# Nanobody edits against a Bacillaceae phage head-tail adapter protein

A loop asparagine, followed directly by two aspartates, marked the site on the target, a phage head-tail adapter protein from Bacillaceae. Beside this acidic loop lay strands bearing both hydrophobic and charged side chains.

Target sequence: MWKNEYKPPRLKSSDLRIPVTFYEYEEKQGPLPGQKEKKILFECLAKIDGIWLKDMERAKQNGTLSEVTVIIRDPIGSYVPTNKHYIEINDDLYPDHYNIKHVQPDVQDRSFINIIGKLAS

Starting nanobody: QVQLVESGGGLVQPGGSLRLSCVASGFTVSDVNMNWFRQAPGKEREFVAGVFALGGSAYYADSVKGRFTVSRDDAKNTVYLQMNSLKPEDTGVYYCKRPRTRESGSLWGQGTQVTVSS

Backbone model:
């Protein structure tokens, strides 16, 4: 029995085109308590994906995006994204920064991971 | 006062080489990602290459991979674009850009003209 199957296109490394910075805040050494300093943890190219078209239109009106999906190649031990970390997207369309809420491997290609970031305050 | 000043453009034959420089003032180039863009006549600006702040590793548009090299000299606060094996399609105005960050808006240089023709 022969079956005709359509496969959707797989994500390719060439689709990862937007530079992103992963960082955390850590306590600043010094006399003033409670100060924090940005520490860059990892940098890579990403694809920004998801249901963002309406969010982009809303962001043009309000100047913010509420949630983004960031797709990167799995760093495999070089960096482990956690919900303590933040994402800066180095593109004018994404002027804010995001806190990682969820990380999951791509179902079709485990060499990629999908990172859900929500607008950070 | 922050600014970016590009230089090193010119007229070159196909297959030739040029090295562009981008000198930054008012901020430290190693603190941020730095990018090169280009704009051909009648077209929109397109990304060419960039260098990450951490470790200074580079990333490239597919159209220039293997031909162009971006680098950074932190002592001179300067970003370079080495362009080899130039093609007529590389013709355009090349801009240095500091991408937007949480702390500051994006910053563009004035551009430097690159013309590749026989």
């Amino acid at each position: 029995m022969w079956k005709n199957e359509y496969k959707p296109p797989r994500l390719k490394s060439s689709d990862l085109r937007i530079p992103v910075t992963f960082y955390e805040y850590e306590e600043k050494q010094g006399p003033l308590p409670g100060q924090k300093e940005k520490k860059i943890l990892f940098e890579c190219l990403a694809k920004i994906d998801g249901i963002w078209l309406k969010d982009m239109e809303r962001a043009k009106q309000n100047g913010t995006l509420s949630e983004v999906t960031v797709i990167i190649r799995d760093p495999i031990g070089s960096y482990v994204p956690t919900n303590k970390h933040y994402i800066e997207i180095n593109d004018d369309l994404y002027p804010d920064h995001y806190n990682i809420k969820h990380v999951q491997p791509d179902v079709q290609d485990r060499s990629f991971i999908n990172i859900i970031g929500k607008l950070a305050s | 006062q922050v600014q970016l000043v590009e230089s090193g453009g010119g007229l070159v034959q196909p297959g030739g080489s040029l090295r562009l420089s981008c000198v930054a003032s008012g901020f430290t180039v190693s603190d941020v990602n730095m990018n090169w863009f280009r704009q051909a006549p009648g077209k929109e600006r397109e990304f060419v290459a960039g260098v990450f702040a951490l470790g200074g590793s580079a990333y490239y548009a597919d159209s220039v991979k293997g031909r162009f090299t971006v680098s950074r000299d932190d002592a001179k606060n300067t970003v370079y674009l080495q362009m080899n094996s130039l093609k007529p399609e590389d013709t355009g105005v090349y801009y240095c850009k500091r991408p937007r960050t949480r702390e500051s808006g994006s910053l563009w240089g004035q551009g430097t003209q690159v013309t590749v023709s026989s």

All structures and effects on binding described here were computed, not measured. Numbering is sequential along each chain and follows no antibody scheme. Edited positions belong to the binder, and the residues they contact belong to the target.

## CDR3 and CDR1 around the acidic loop

Round 1 introduced p.Arg102Phe where arginine had rested against target His97. Predicted binding was much stronger, and the variant became the running best. Phe102 lay against Asp96 and His97 and made a backbone hydrogen bond to Glu88, while binder Glu103 gained a salt bridge to target Lys38. The ring probably seated CDR3 better than the flexible, charged arginine had.

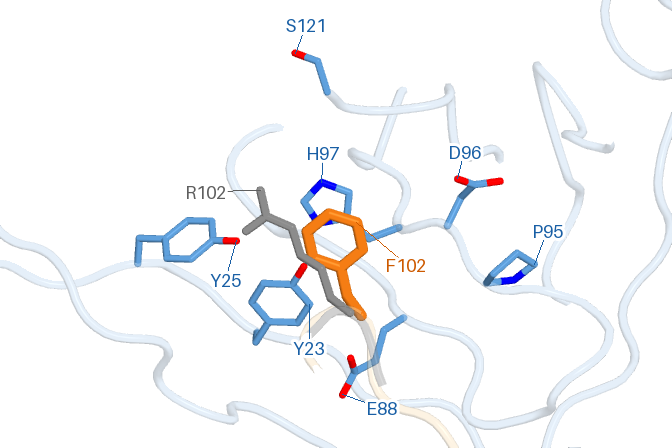
The p.Arg102Phe edit, with the old side chain gray, the new one orange, and target residues including Glu88, Asp96 and His97 blue. Throughout, dashed lines are the polar contacts of just the one model drawn; the text goes by what most predictions agree on, which may be fewer bonds.

In round 2, p.Asn33Lys replaced a residue that only grazed target Pro19 and Glu43. The variant came out far behind in the prediction. It had no reliable pose, although a long, charged side chain may have been hard to accommodate here.

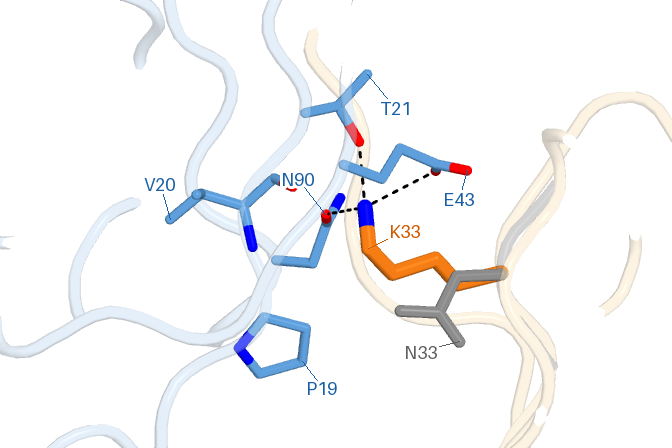
The p.Asn33Lys edit near target Pro19, Glu43 and Asn90.

Round 3 combined p.Pro99Phe/p.Phe102Arg/p.Glu103Arg. Proline had touched target Asn90, phenylalanine Glu88, Asp96 and His97, and glutamate Lys38. Predicted affinity was much lower. The pose shifted, and although Phe99 reached Asn90 and Asp91, neither new arginine engaged firmly. Undoing the first edit and losing the Lys38 salt bridge probably both contributed.

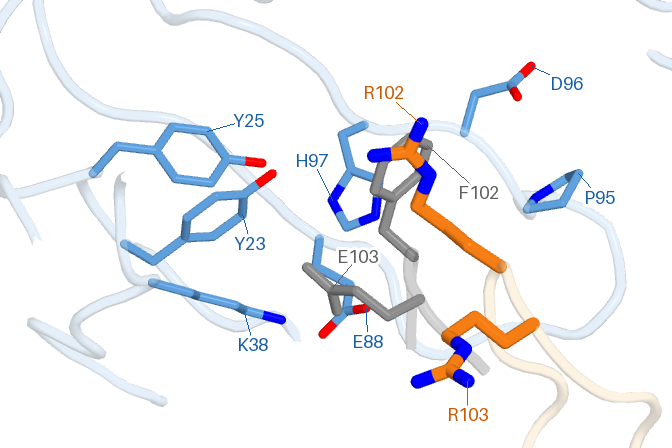
The p.Phe102Arg/p.Glu103Arg edits with target Lys38, Glu88 and His97.

Round 4 tested p.Asn33His/p.Arg100Gly/p.Ser106Thr. Asn33 had made little contact, Arg100 had engaged target Asn90, Asp91 and Pro95, and Ser106 had hydrogen-bonded to Asp92. By the model, this design was less likely to bind. His33 met Pro19 and Asn90 and Thr106 kept the Asp92 bond, but Gly100 lost the arginine's contacts, the likeliest cost.

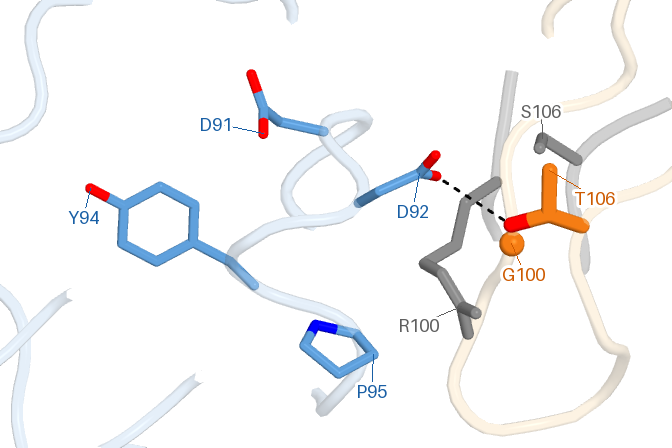
The p.Arg100Gly/p.Ser106Thr edits beside target Asp91, Asp92 and Pro95.

Round 5 brought p.Gly55Asn/p.Arg100Lys/p.Phe102Asn. Gly55 had lacked a steady partner, Arg100 had lain along target Asn90, Asp91 and Pro95, and Phe102 against Asp96 and His97. Predicted affinity was higher, and all three edits were carried forward. Lys100 hydrogen-bonded to the backbone of Ile89 and Tyr94, Asn102 bonded to Tyr23 and the Ile87 backbone, and Asn55 merely brushed Glu43. The added hydrogen bonds plausibly helped, though no edit was isolated.

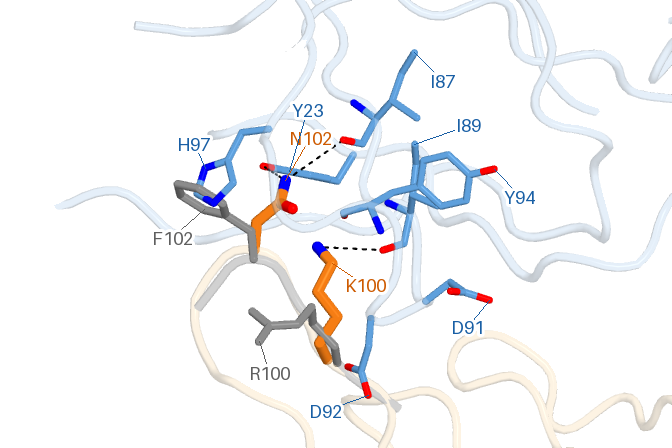
The p.Arg100Lys/p.Phe102Asn edits with target Tyr23, Ile87, Ile89 and Tyr94.

In round 6, p.Asn33Ile/p.Pro99Leu replaced an asparagine that skimmed target Pro19 and Asn90 and a proline that rested on Asn90. The pair came out ahead in the prediction and joined the running best. Both new side chains pressed against Asn90, and Leu99 also reached Pro19. Together they probably covered this patch more fully, with leucine suiting the nonpolar proline ring.

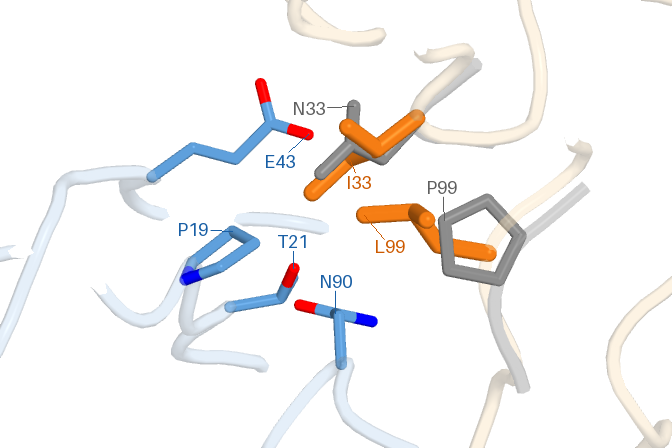
The p.Asn33Ile/p.Pro99Leu edits beside target Pro19 and Asn90.

Round 7 applied p.Asn102Phe to a residue bonded to target Tyr23, Glu88 and His97. Predicted binding was essentially unchanged, so Asn102 stayed. Phenylalanine kept the backbone bond to Glu88 and leaned on Asp96 and His97, apparently trading hydrogen bonds for packing of similar value.

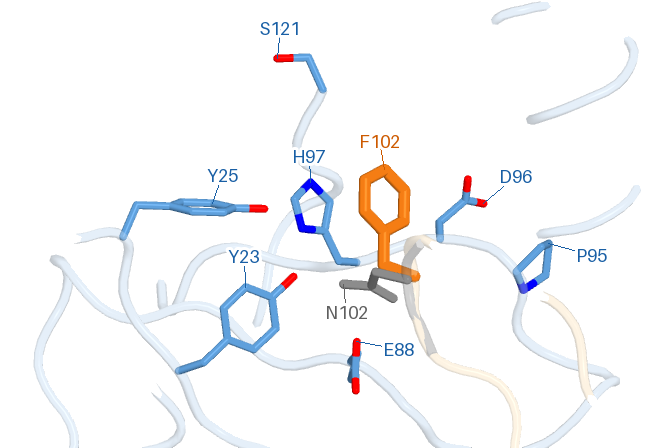
The p.Asn102Phe edit with target Tyr23, Asp96 and His97.

## CDR2 on the strands, with neighbouring CDR3 positions

Round 8 paired p.Ala53Arg/p.Lys100Met. Ala53 had made a backbone bond to target Glu43, and Lys100 had bonded to Ile89, Asn90 and Tyr94. Predicted affinity was about level, and neither edit was kept. Arg53 formed salt bridges with Glu43 and Glu88 but approached the positive Lys38, while Met100 lay along the loop without lysine's side-chain bonds. Gains and losses may have cancelled.

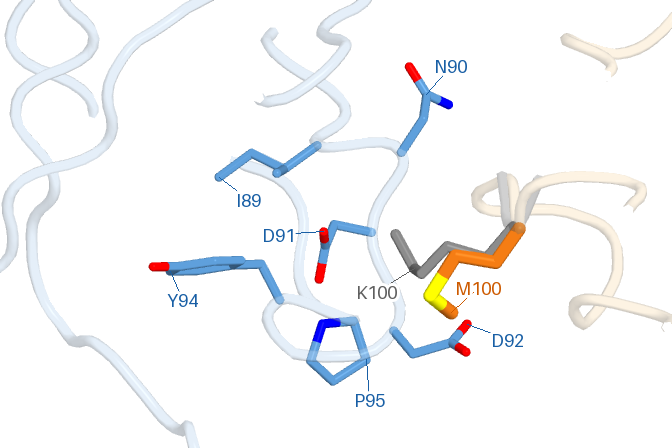
The p.Lys100Met edit along target Ile89, Asn90 and Tyr94.

Round 9 introduced p.Phe52Lys/p.Leu54Lys/p.Glu103Asp. Phe52 had covered target Glu43, Cys44 and Leu45, Leu54 had touched Ile40, and Glu103 had paired with Lys38. The model rated the variant far less likely to bind and could not place it reliably. The lysines were probably poor substitutes for hydrophobic contact with the strands.

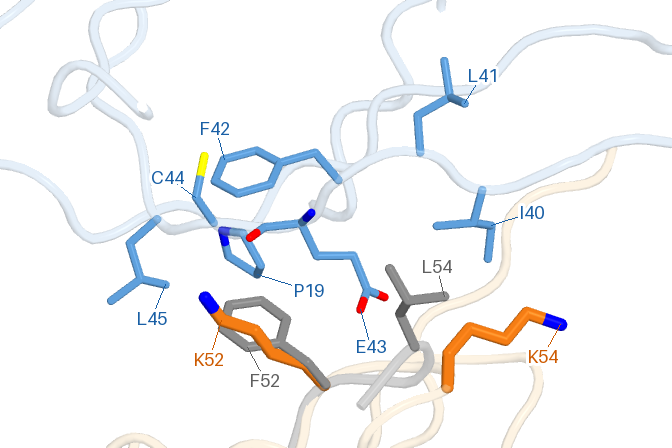
The p.Phe52Lys/p.Leu54Lys edits, overlaid on the earlier pose, near target Ile40, Glu43 and Leu45.

In round 10, p.Phe52Leu/p.Lys97Arg/p.Leu99Tyr altered the same phenylalanine, the lysine paired with target Asp92, and the leucine on Pro19 and Asn90. Predicted binding was much weaker. No dependable pose emerged, so contacts could not explain the loss.

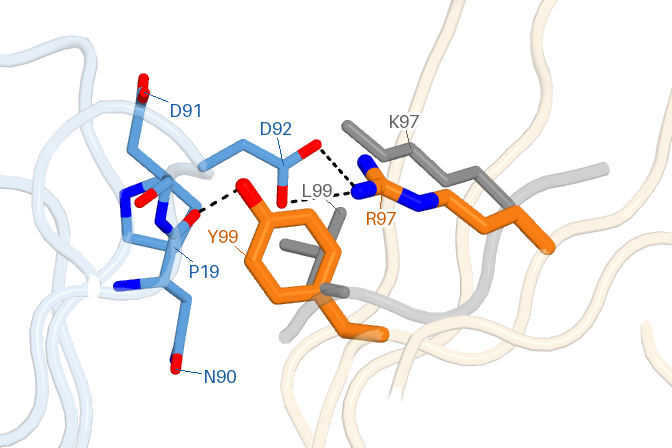
The p.Lys97Arg/p.Leu99Tyr edits with target Pro19, Asn90 and Asp92.

Round 11 tested p.Phe52His/p.Tyr59Lys, replacing two aromatic residues that both touched target Leu45. The design fell far behind in the prediction. Its placement was uncertain, perhaps because the more polar replacements no longer shielded that leucine.

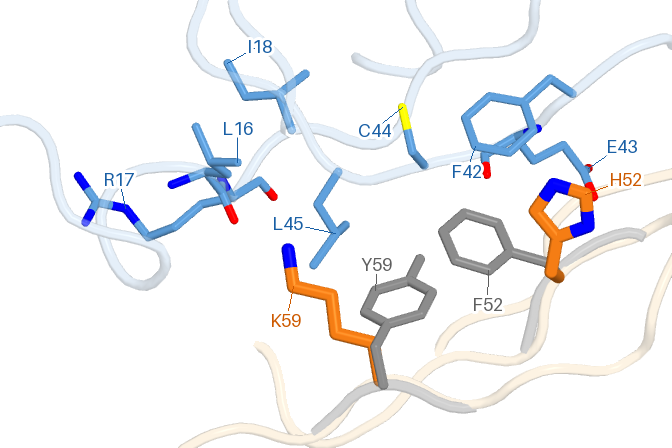
The p.Phe52His/p.Tyr59Lys edits, overlaid on the earlier pose, near target Glu43, Cys44 and Leu45.

## The Asn90 loop and its flanks

Round 12 applied p.Leu99Trp/p.Ser106Arg where leucine had met target Pro19 and Asn90 and serine had bonded to Asp92. Predicted affinity was much lower. Trp99 spread across the loop and Arg106 formed a salt bridge with Asp92, but the pose shifted and binder Lys100 lost its bonds to Ile89 and Asn90. The added bulk seemingly displaced better interactions.

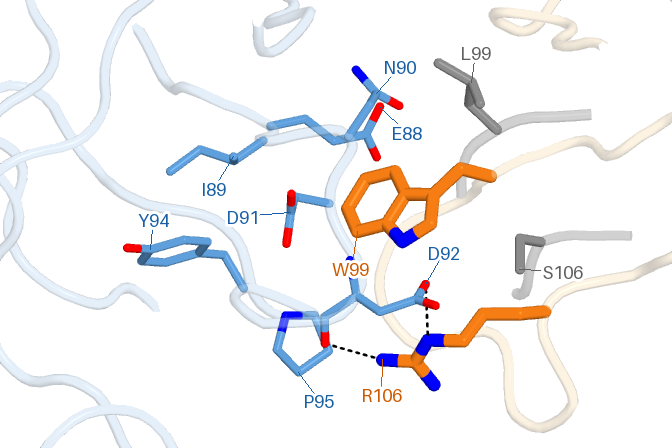
The p.Leu99Trp/p.Ser106Arg edits beside target Ile89, Asn90 and Asp92.

In round 13, p.Leu99Gln/p.Lys100Ala changed that leucine and the lysine bonded to the backbone of target Ile89 and Tyr94. Predicted binding was far weaker. Gln99 bonded to the Asn90 backbone but missed Pro19, Ala100 scarcely reached the loop, and the salt bridge to Lys38 disappeared. The new polar contact apparently could not repay these losses.

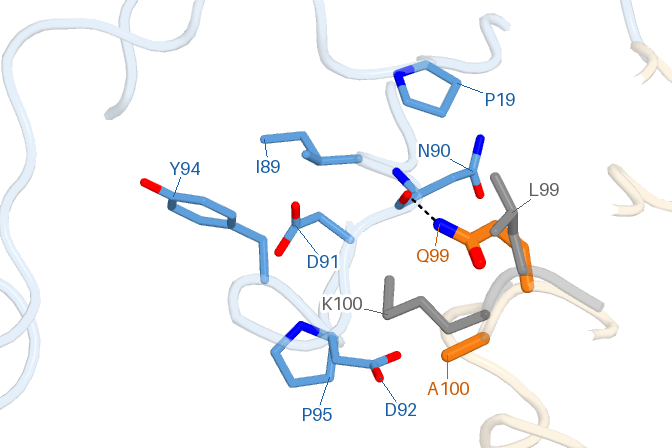
The p.Leu99Gln/p.Lys100Ala edits with target Pro19, Asn90 and Tyr94.

Round 14 combined p.Phe52Leu/p.Asn102Tyr. Phe52 had spanned target Glu43 to Leu45, and Asn102 had bonded to Tyr23, Glu88 and His97. The prediction was roughly a tie, leaving the running best in place. Leu52 retained only Glu43, while Tyr102 sat much as phenylalanine had. This tolerance suggested that the loss in round 10 owed more to binder Arg97 or Tyr99.

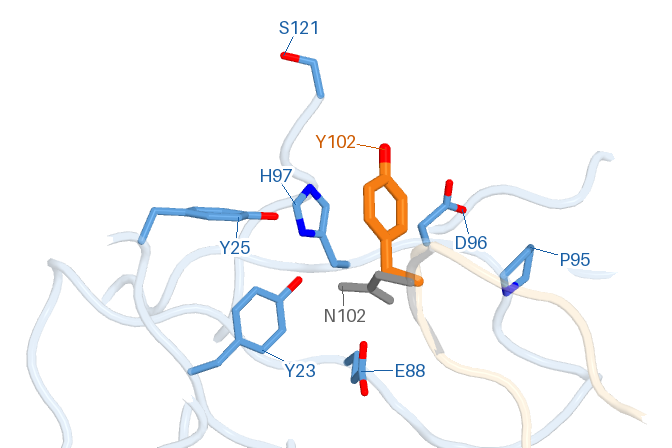
The p.Asn102Tyr edit near target Tyr23, Asp96 and His97.

Round 15 introduced p.Ile33Thr/p.Thr101Glu at residues resting on target Asn90 and Glu88, respectively. By the model, binding was much less likely. Thr33 bonded to Glu43, but Glu101 made little contact, and neighbouring CDR3 bonds to Asn90 and Tyr23 were lost. Repulsion from Glu88 may have unsettled CDR3.

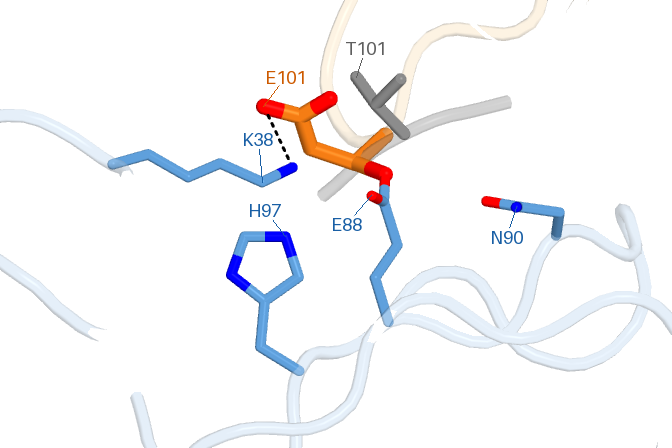
The p.Thr101Glu edit beside target Lys38 and Glu88.

In round 16, p.Lys100Arg replaced the lysine bonded to target Ile89, Asn90 and Tyr94. Predicted affinity hardly moved, and lysine was retained. Arginine kept the Asn90 bond and reached the Pro95 backbone, suggesting that either long hydrogen-bond donor suited this loop.

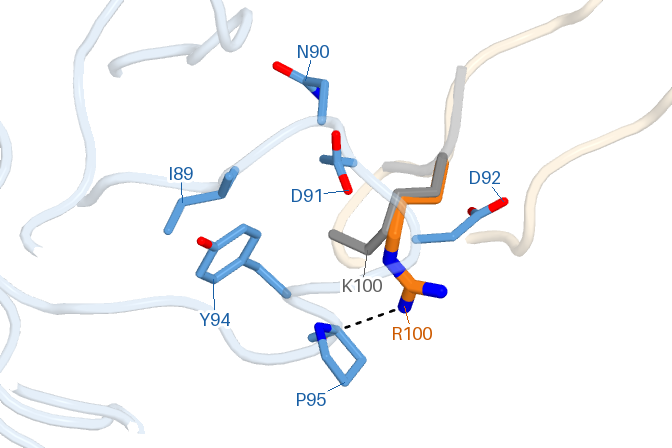
The p.Lys100Arg edit along target Asn90, Tyr94 and Pro95.

Round 17 tested p.Leu54His/p.Tyr59Leu/p.Lys100Trp at positions that had contacted target Ile40, Leu45 and the acidic loop, respectively. The variant came out far behind in the prediction. Without a trustworthy pose, crowding by tryptophan could not be distinguished from poorer packing on the strands.

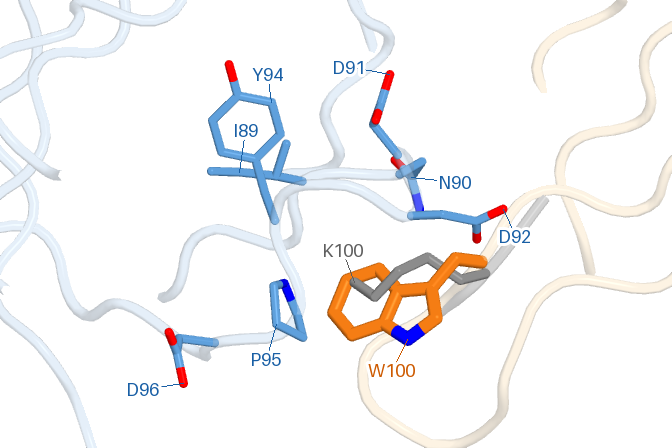
The p.Lys100Trp edit, overlaid on the earlier pose, near target Asn90, Asp91 and Pro95.

Round 18 applied p.Leu99Glu/p.Glu103Gly to the leucine on target Pro19 and Asn90 and the glutamate paired with Lys38. Predicted binding was much weaker. Glu99 sat close to the negative Asp92, Gly103 had no steady partner, and binder Lys100 let go of Asn90. Charge repulsion and the missing salt bridge were both plausible causes.

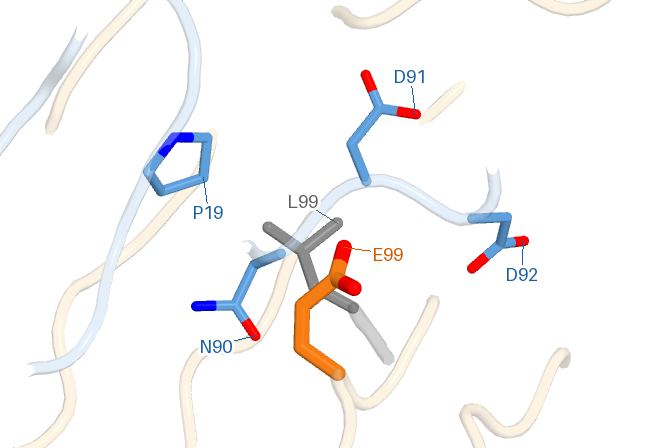
The p.Leu99Glu edit with target Pro19, Asn90 and Asp92.

## The whole interface

The overall best was the round 6 design, which carried p.Asn33Ile/p.Gly55Asn/p.Pro99Leu/p.Arg100Lys/p.Arg102Asn. Its interface was confidently modelled, and its predicted binding was much stronger than that of the starting nanobody.

Final nanobody: QVQLVESGGGLVQPGGSLRLSCVASGFTVSDVIMNWFRQAPGKEREFVAGVFALNGSAYYADSVKGRFTVSRDDAKNTVYLQMNSLKPEDTGVYYCKRLKTNESGSLWGQGTQVTVSS

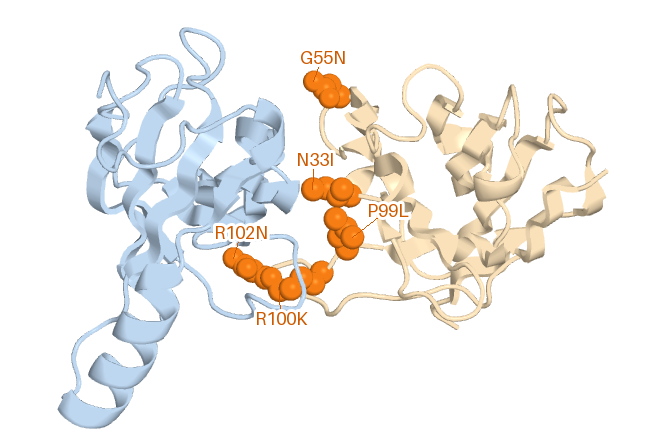
The final complex, with the target pale blue, the binder pale orange, and side chains that differ from the start as orange spheres.

The predictions favored a binder that fitted closely around target Asn90, with aliphatic residues at binder positions 33 and 99 and a long lysine or arginine at 100. Position 102 accepted asparagine or an aromatic ring, whereas arginine fared poorly. The favored design also paired binder Lys97 and Ser106 with target Asp92, and binder Glu103 with target Lys38. On the strands, it kept hydrophobic or aromatic side chains at binder positions 52, 54 and 59.

The predictions disfavored lysine at binder position 33. They also went against designs with aromatic or polar residues at 99, very small residues or tryptophan at 100, glutamate at 101, a replacement for Glu103, or lysine or histidine at the CDR2 packing positions. These latter changes all came alongside other edits, so their individual costs remained inferences.